Substitutions in an antibody Fv against a Pelagibius DUF6362 domain-containing protein

The binder covers a largely helical surface of the target, a DUF6362 domain-containing protein from Pelagibius. Arginines and lysines make much of this surface basic, and beside them lie a hydrophobic patch and glycine-containing loops with accessible backbone. All structures and outcomes here are computed predictions, and none has been tested experimentally.

Target sequence: MIAHEPGPRCGRESSKAEFRTKLTIQHGYKLAEEAGRDQPSLKDAIWELLMEAADTLKRLPNRERGWLTATSRAHWPEVVRDFDTGGSRSRVVRLRRAPASAEAIDRMDEVLQWLVHAGGAKPQRDVGVLFGLACGLKVMSLKQRYGCGRRTVYDIRDRSLLRLCKWLSGDVGKRRY

Starting design: VH: EVQLVESGGGLVKPGGSLKLSCTASGFTFSSSGMSWVRQTPEKRLEWVAFIAFLDNNKYYPDTVKGRFTISRDNAENTLYLQMSSLKSEDTAIYYCARFGPHTFDYWGLGTTLTVSS VL: DIQMTQSPSSLSASLGGRVTITCKASQDIYEELAWYQHKPGKGPRLLIHYAINLHPGIPSRFSGSGSGRDYSFSISNLEPEDVATYYCLQDYSGWSFGAGTKLELK

A model of the two together, with the target as the first chain:
């Protein structure tokens, strides 16, 4: 691919939303480097951000879930709610872990909203597979839950990540555009 | 409610330059990818340029690369297309389009560029 | 680049009838295909995204199908407002449109 050169900005400074998203993506690259990736791609950064978001979601106490407004959760794809609960059993064996920071919660909220752009023809399946893998669910569990017909679980994940790359930056994983 | 209004089309001689504008309303412009798409006299649609909201990354097909520059002014909710070294085959109706959650979901009415001697 | 071969170039059909338009991609595009309606003096109107999903507000008499390289678009119960040119768009890799299908009523 001929790399796309960012052009000079027209007008004033970047929007608040663009600035926040840039910081989130920078954090994703940092996570990918800490995970051992040399020169990580945008796809790698998004994947790490999704895993961080999944971890953050698990760390939220039930009381702190209320600080996310109903409006914030309404912006997440509905399938995310499959992963928002601690299950029917209480988490009596919950390991002591550091609470999620305010910054991690803000990143999680942003990243979960991105998932509306990750789905293709079967968006509930696509997003469910993508985020289910980020939550650590096994391949066979995801196939049973979402009925992955002619596509593998990893194929669905990779295409969903590329849709996010396209939405965020126009990058479709090819060298020429 | 979403509105995209193109302007700046006209008649230009080969080798000339022209800048198109598209004013947007009814959505958060600064958080949306934007594109120019043209319809040729043969009624074919051709993608011309795309600008992402992140870092203003810009993409072009080979047919216009080096001659056209897409840009945006988020303070004015305005998308631009600077065209130079114009050729007769650039004659078309130029549409401004928003890249929505899935694909291009809202388009303007277009502005006409004619490149003729 | 991905080429989209759209067939037919024109159609004539009766009110209340059904028509089908096809697009074939030069490679697998993994259902990353949209269908648009275009009338003179207006911008294109998104009908279907991801090959099969109706865009909000589009009547159910419009439908899409297909996978891999081969995609179809159908209009049932044709109405006078359906007179238009229809285009497919792939957005798997860059953006490429089919050549269009002009629909007329008999």
């Amino acid at each position: 691919m001929i790399a796309h050169e960012p052009g000079p900005r027209c007008g004033r400074e970047s929007s608040k939303a663009e600035f926040r998203t840039k910081l989130t993506i920078q954090h994703g690259y940092k996570l990918a480097e800490e995970a051992g990736r040399d020169q990580p791609s945008l796809k790698d950064a998004i994947w790490e951000l999704l895993m961080e978001a999944a971890d953050t979601l698990k760390r939220l106490p039930n009381r702190e879930r209320g600080w996310l407004t109903a409006t914030s959760r309404a912006h997440w794809p509905e399938v995310v709610r499959d992963f928002d609960t601690g299950g029917s059993r209480s988490r009596v064996v919950r390991l002591r872990r550091a609470p999620a920071s305010a910054e991690a919660i803000d990143r999680m909220d942003e990243v979960l909203q991105w998932l509306v752009h990750a789905g293709g023809a079967k968006p509930q399946r696509d997003v469910g597979v993508l985020f289910g893998l980020a939550c650590g669910l096994k391949v066979m569990s995801l196939k049973q839950r979402y009925g992955c017909g002619r596509r593998t679980v990893y194929d669905i994940r990779d295409r969903s990540l590329l849709r996010l790359c396209k939405w965020l930056s126009g990058d479709v994983g090819k060298r020429r555009y | 409610e979403v509105q995209l209004v193109e302007s700046g089309g006209g008649l230009v001689k080969p080798g000339g330059s022209l800048k198109l504008s598209c004013t947007a309303s009814g959505f958060t412009f600064s958080s949306s990818g934007m594109s120019w798409v043209r319809q040729t006299p043969e009624k074919r649609l051709e993608w011309v340029a795309f600008i992402a909201f992140l870092d203003n990354n810009k993409y072009y097909p080979d047919t216009v690369k080096g001659r056209f520059t897409i840009s945006r002014d988020n303070a004015e909710n305005t998308l631009y297309l600077q065209m130079s070294s114009l050729k007769s085959e650039d004659t078309a109706i130029y549409y401004c389009a928003r890249f929505g959650p899935h694909t291009f979901d809202y388009w303007g009415l277009g502005t006409t560029l004619t490149v003729s001697s | 680049d991905i080429q989209m071969t759209q067939s037919p170039s024109s159609l004539s059909a009766s009110l209340g009838g059904r028509v089908t338009i096809t697009c074939k991609a030069s490679q697998d595009i993994y259902e990353e295909l949209a269908w648009y309606q275009h009338k003179p003096g207006k911008g294109p109107r998104l009908l279907i995204h991801y090959a099969i999903n109706l865009h909000p507000g589009i009547p159910s008499r419009f439908s899409g199908s297909g996978s891999g390289r081969d995609y179809s678009f159908s209009i049932s119960n044709l109405e006078p407002e359906d007179v238009a040119t229809y285009y497919c768009l792939q957005d798997y890799s860059g953006w490429s449109f089919g050549a269009g299908t002009k629909l007329e009523l008999k």

HC and LC denote the binder's heavy and light chains, numbered sequentially along each sequence rather than by an antibody scheme. At the start, HC CDR-H2 lies against target Thr21, Lys22 and Leu168 through Gly170. Both CDR3 loops meet target Lys166, while the LC faces target Arg151, Arg159, Arg163 and the loop at Gly120 and Ala121. Each mutant is made from the running best and compared with it.

Mutant 1. HC P101Y replaces a CDR-H3 proline that packs against target His117. The mutant ranks better and becomes the running best. Tyr101 makes no steady target contact here, but the pose shifts. Neighboring HC His102 now hydrogen bonds to the backbone of target His117 and packs against target Arg163, and HC Tyr59 reaches target Asp171. The benefit is probably indirect: removing proline's backbone constraint may let the loop settle differently.

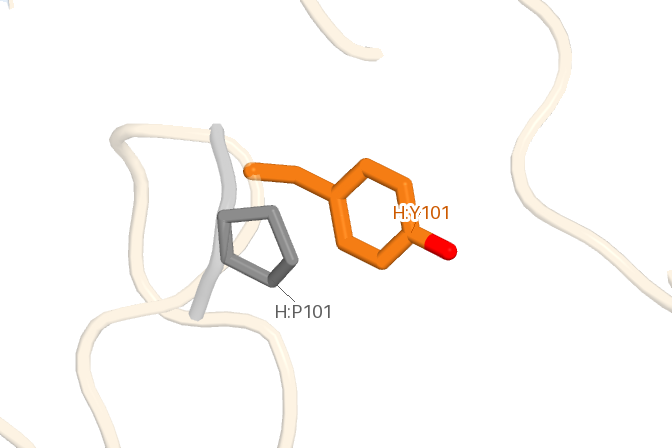
HC P101Y, with the old binder overlaid on the new pose and no target residue near enough to draw; close-ups show the old side chain gray, the new one orange and target residues blue. These views use one predicted model apiece and draw its polar contacts as dashes; only those that persist from model to model count as bonds in the text.

Mutant 2. HC F99Y adds a hydroxyl to a CDR-H3 ring that rests on target Lys166. The ranking is about the same, so Phe99 stays. Tyrosine keeps the lysine contact, while HC Tyr59 loses touch with target Asp171. Either ring can lie along the lysine's hydrocarbon stem, and the hydroxyl appears to add nothing useful.

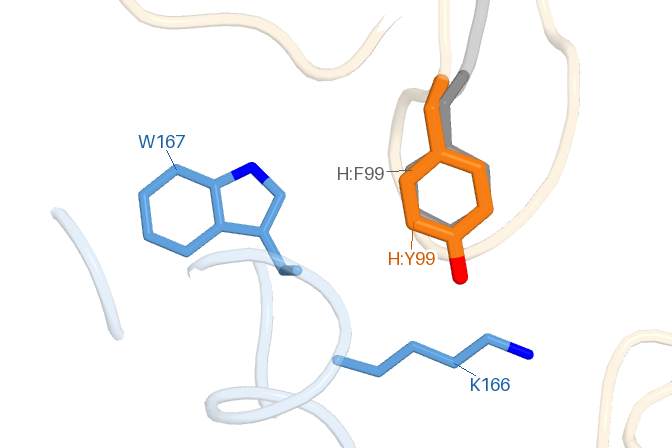
HC F99Y with target Lys166 and Trp167.

Mutant 3. LC Y50D changes a CDR-L2 tyrosine that hydrogen bonds to the backbone of target Gly119 and packs against target Gly120, Ala121 and Arg163. This design ranks better, and Asp50 is carried forward. The pose shifts, with aspartate touching only Gly120 and Ala121, and HC Tyr59 leaves target Asp171. The shorter contact list does not explain the gain. A small acidic side chain may fit more easily beside this loop and suit the basic surroundings, although it forms no salt bridge.

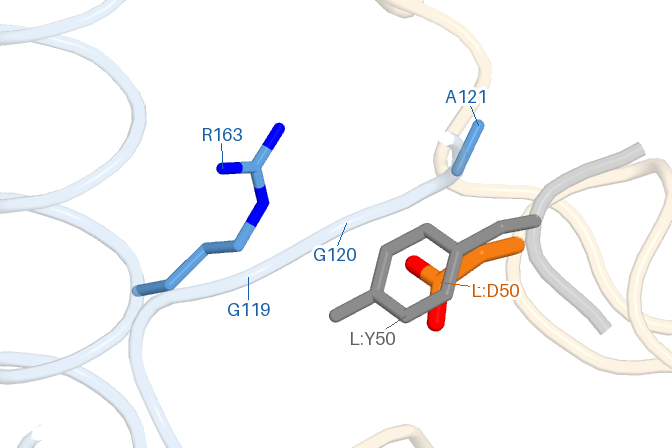
LC Y50D with target Gly119, Gly120, Ala121 and Arg163.

Mutant 4. HC F53Y alters a CDR-H2 phenylalanine packed against target Thr21, Trp167 and Leu168. The two designs rank about level, and the running best keeps phenylalanine. Tyr53 holds on to Trp167 and Leu168, touches target Glu18 and hydrogen bonds to Thr21. The shared aromatic ring probably does the useful work, with the new bond perhaps only repaying the cost of taking a hydroxyl out of water.

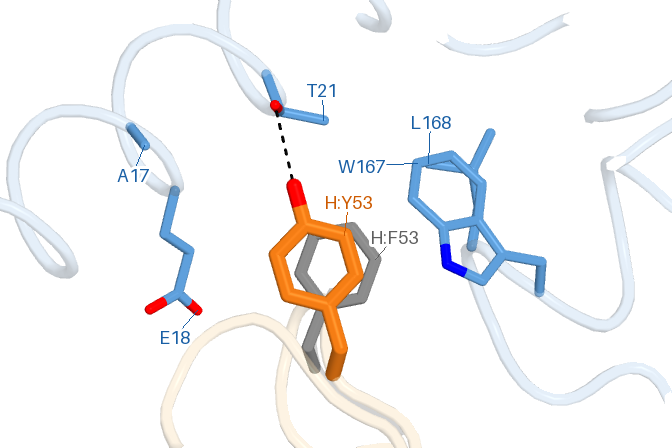
HC F53Y with target Ala17, Glu18, Thr21, Trp167 and Leu168.

Mutant 5. HC S32V puts valine in place of a CDR-H1 serine that has no steady contact with the target. The ranking hardly moves, and serine remains. Valine finds no steady partner either, so its extra hydrophobic surface seems to have nothing on the target to cover.

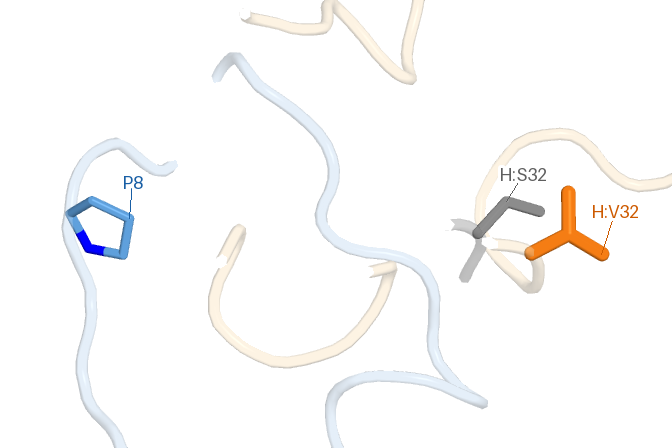
HC S32V with target Pro8.

Mutant 6. LC Y92F removes the hydroxyl from a CDR-L3 tyrosine lying against target Arg159. It ranks much like the running best and is not kept. Phenylalanine packs on the same arginine, which suggests that this contact does not depend on the hydroxyl.

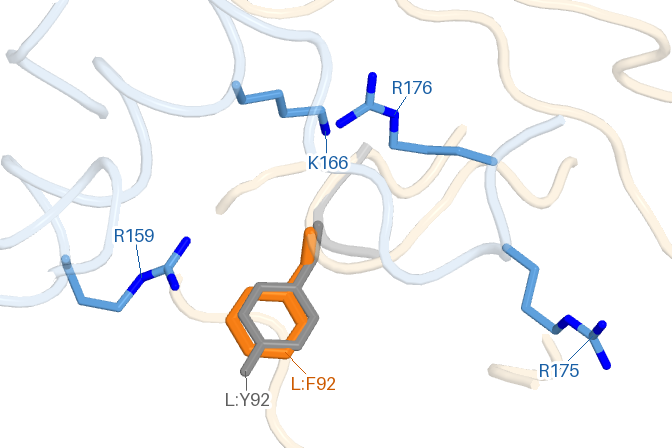
LC Y92F with target Arg159, Lys166, Arg175 and Arg176.

Mutant 7. LC N53W enlarges a CDR-L2 asparagine that hydrogen bonds to the backbone of target Gly120 and Ala121. The result is roughly a tie, leaving Asn53 in place. Tryptophan keeps a bond to the Ala121 backbone and packs against Ala121 and target Pro123. Elsewhere, HC Tyr59 gains packing and a hydrogen bond to the backbone of target Asp171, and LC Asp28 forms a salt bridge with target Arg150. However, HC Asn57 loses its bond to the backbone of target Ser169, LC Ile52 leaves Ala121, and LC Trp95 leaves target Val172. These gains and losses may simply cancel.

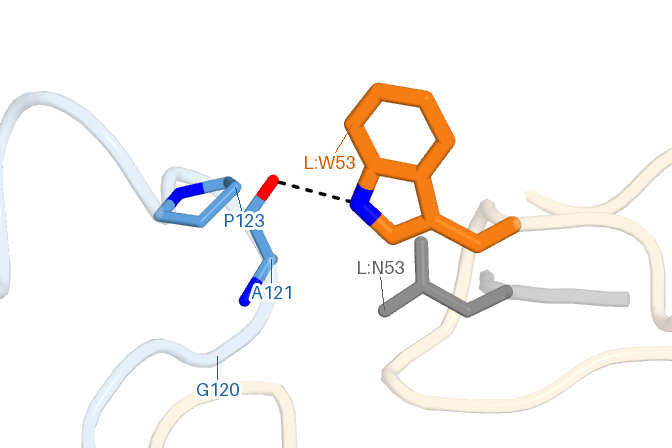
LC N53W with target Gly120, Ala121 and Pro123.

Mutant 8. HC D55T removes the charge from a CDR-H2 aspartate that only grazes target Lys22 in the running best. No real change in rank follows, and aspartate is retained. Threonine instead brushes target Leu168 and Ser169. Aspartate forms a salt bridge with Lys22 in the starting design, but that pairing seems too intermittent to count for much.

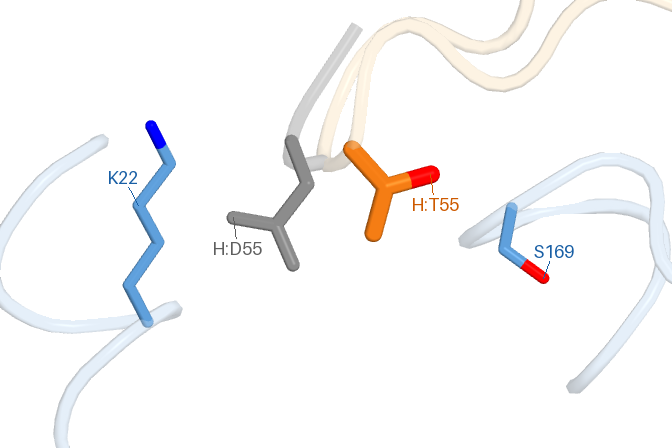
HC D55T with target Lys22 and Ser169.

Mutant 9. LC D91Q changes a CDR-L3 residue whose backbone hydrogen bonds to target Lys166. The mutant ranks alongside the running best, which stays as it is. Glutamine makes the same bond, though LC Trp95 no longer packs on the lysine. Because the bond comes from the binder's main chain, it plausibly survives a change of side chain.

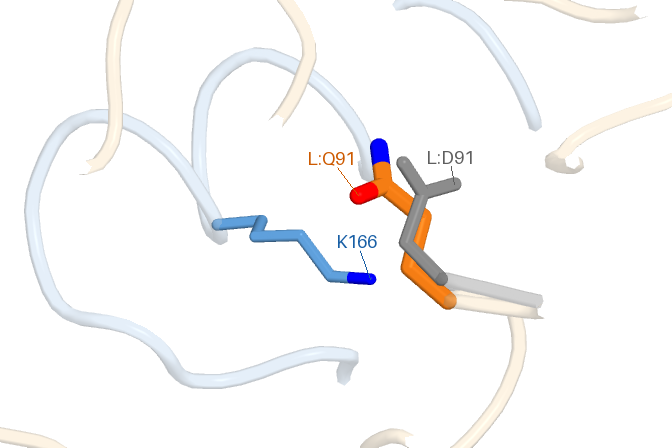
LC D91Q with target Lys166.

Mutant 10. LC E31G strips the side chain from a CDR-L1 glutamate that forms a salt bridge with target Arg151. The design ranks worse, so Glu31 stays. Glycine has no steady target contact, the pose shifts, and LC Tyr30 also loses its packing on Arg151. The glutamate probably holds this arginine where the tyrosine can meet it. Glycine may also loosen the loop, so the loss cannot be assigned to charge alone.

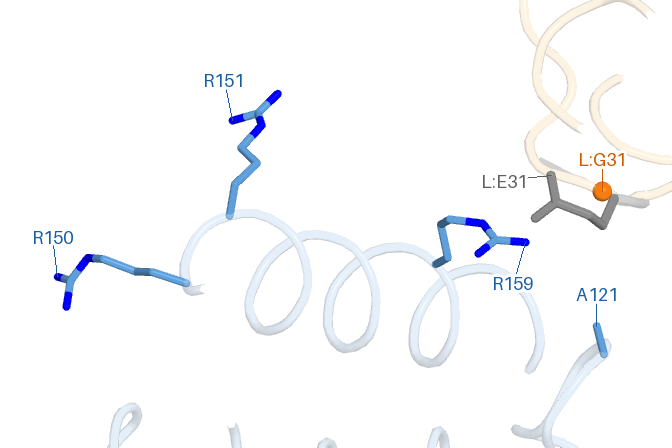
LC E31G with target Ala121, Arg150, Arg151 and Arg159.

Mutant 11. LC E32Q neutralizes the next CDR-L1 glutamate, which forms salt bridges with target Arg159 and Arg163. Its rank is essentially unchanged, and the substitution is set aside. Glutamine only just reaches Arg163, the pose shifts, and HC Tyr59 regains target Asp171. The contacts do not explain why losing these bridges costs so little, though the shifted pose may compensate.

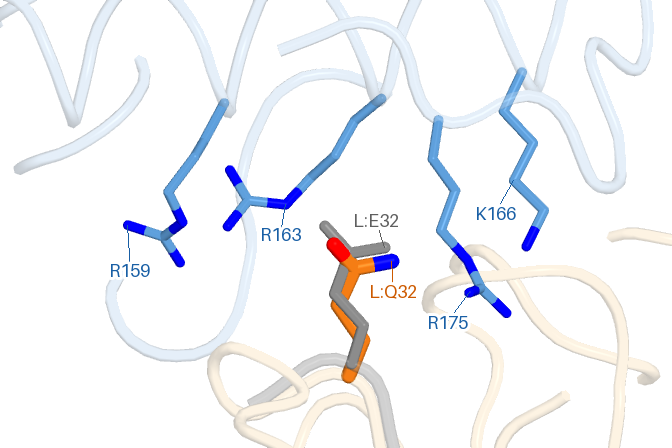
LC E32Q with target Arg159, Arg163, Lys166 and Arg175.

Mutant 12. LC Y92D places an acid where the CDR-L3 tyrosine packs against target Arg159. This ranks about the same, and Tyr92 remains. Aspartate forms a salt bridge with the arginine, while HC Leu54 loses its main-chain hydrogen bond to the backbone of target Leu168. Taken with mutant 6, this suggests that a ring or a carboxylate serves about equally well beside Arg159.

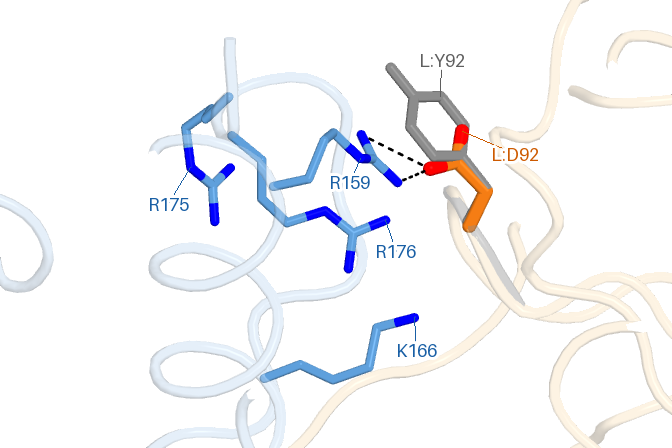
LC Y92D with target Arg159, Lys166, Arg175 and Arg176.

Mutant 13. HC S31P replaces a CDR-H1 serine in faint contact with target Ser14 and Ala17. Little separates it from the running best in rank, so serine stays. Proline makes a similarly faint contact with target Trp167. The position seems too peripheral for a stiffer backbone to matter.

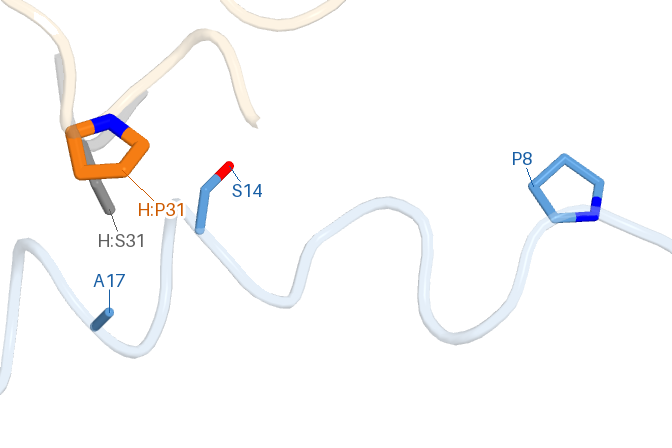
HC S31P with target Pro8, Ser14 and Ala17.

Mutant 14. HC S30R puts a long, basic side chain in place of a CDR-H1 serine that hydrogen bonds to target Ser14. The ranking holds about steady, and arginine is not adopted. It packs against Ser14 without the hydrogen bond. LC Gly94 gains a main-chain bond to the backbone of target Val172, while HC Leu54 loses its own to target Leu168. This looks like an even exchange of modest contacts.

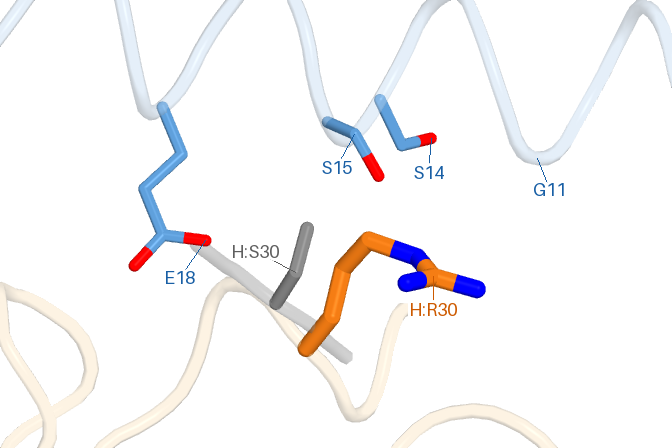
HC S30R with target Gly11, Ser14, Ser15 and Glu18.

Mutant 15. LC G94H adds a side chain to a CDR-L3 glycine that only skims target Val172. The mutant ranks better and takes over as the running best. His94 packs against Val172 and hydrogen bonds to the backbone of target Gly170, while its own backbone bonds to target Lys166. LC Trp95 gives up Val172, HC Tyr59 gains packing on target Ser169, and LC Asp28 pairs with target Arg150. Histidine probably fills space that glycine leaves empty, offering both a packing surface and a polar partner for the target's loop.

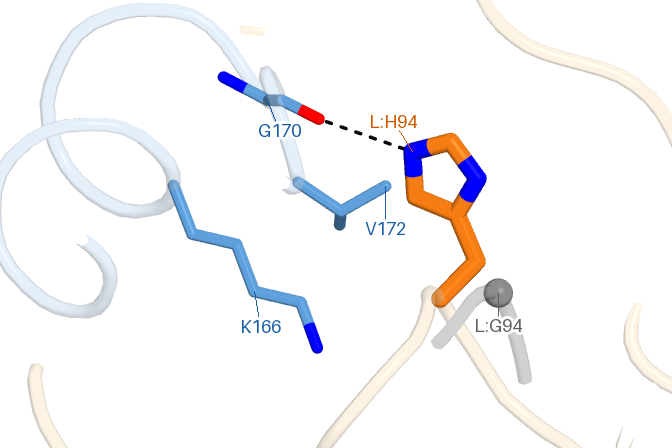
LC G94H with target Lys166, Gly170 and Val172.

The best design overall carries HC P101Y, LC Y50D and LC G94H. It ranks far better than the start, and its interface is predicted with confidence. In this model, HC Tyr101 does pack against target His117.

Final design: VH: EVQLVESGGGLVKPGGSLKLSCTASGFTFSSSGMSWVRQTPEKRLEWVAFIAFLDNNKYYPDTVKGRFTISRDNAENTLYLQMSSLKSEDTAIYYCARFGYHTFDYWGLGTTLTVSS VL: DIQMTQSPSSLSASLGGRVTITCKASQDIYEELAWYQHKPGKGPRLLIHDAINLHPGIPSRFSGSGSGRDYSFSISNLEPEDVATYYCLQDYSHWSFGAGTKLELK

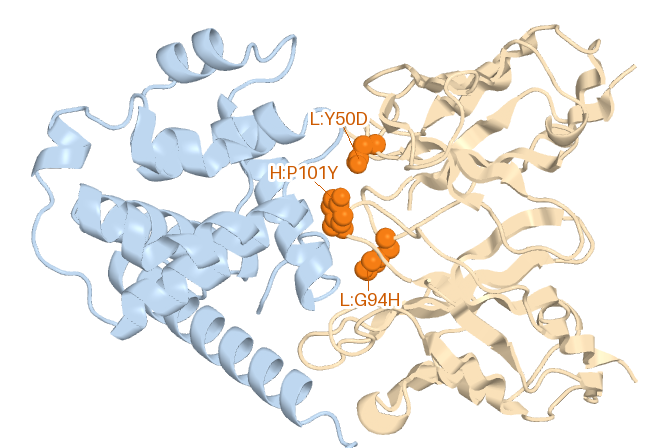
The whole final complex, with the target pale blue, the binder pale orange and the side chains that differ from the start as orange spheres.

The predictions favor a binder that meets the target's arginines with an acidic LC surface. The best-supported position is LC Glu31, which pairs with target Arg151 beside LC Tyr30. LC Asp28 and Glu32 add salt bridges, although Glu32 can be neutralized at little predicted cost. Around target Lys166, the models place a ring at HC 99 and backbone hydrogen bonds from CDR-L3. An aromatic residue at HC 53 covers target Trp167 and Leu168, and HC Leu54, Asn57 and Tyr59 engage the backbone of Leu168 and Ser169.

Beside the target's loops, the predictions prefer a small acid to tyrosine at LC 50 and histidine to glycine at LC 94. At HC 101 they prefer tyrosine to proline, possibly for its effect on loop shape. The change to avoid is cutting LC Glu31 back to glycine. The CDR-H1 substitutions, the added hydroxyls and the extra bulk at LC 53 bring no predicted advantage, so a new contact alone is a poor reason to expect tighter binding.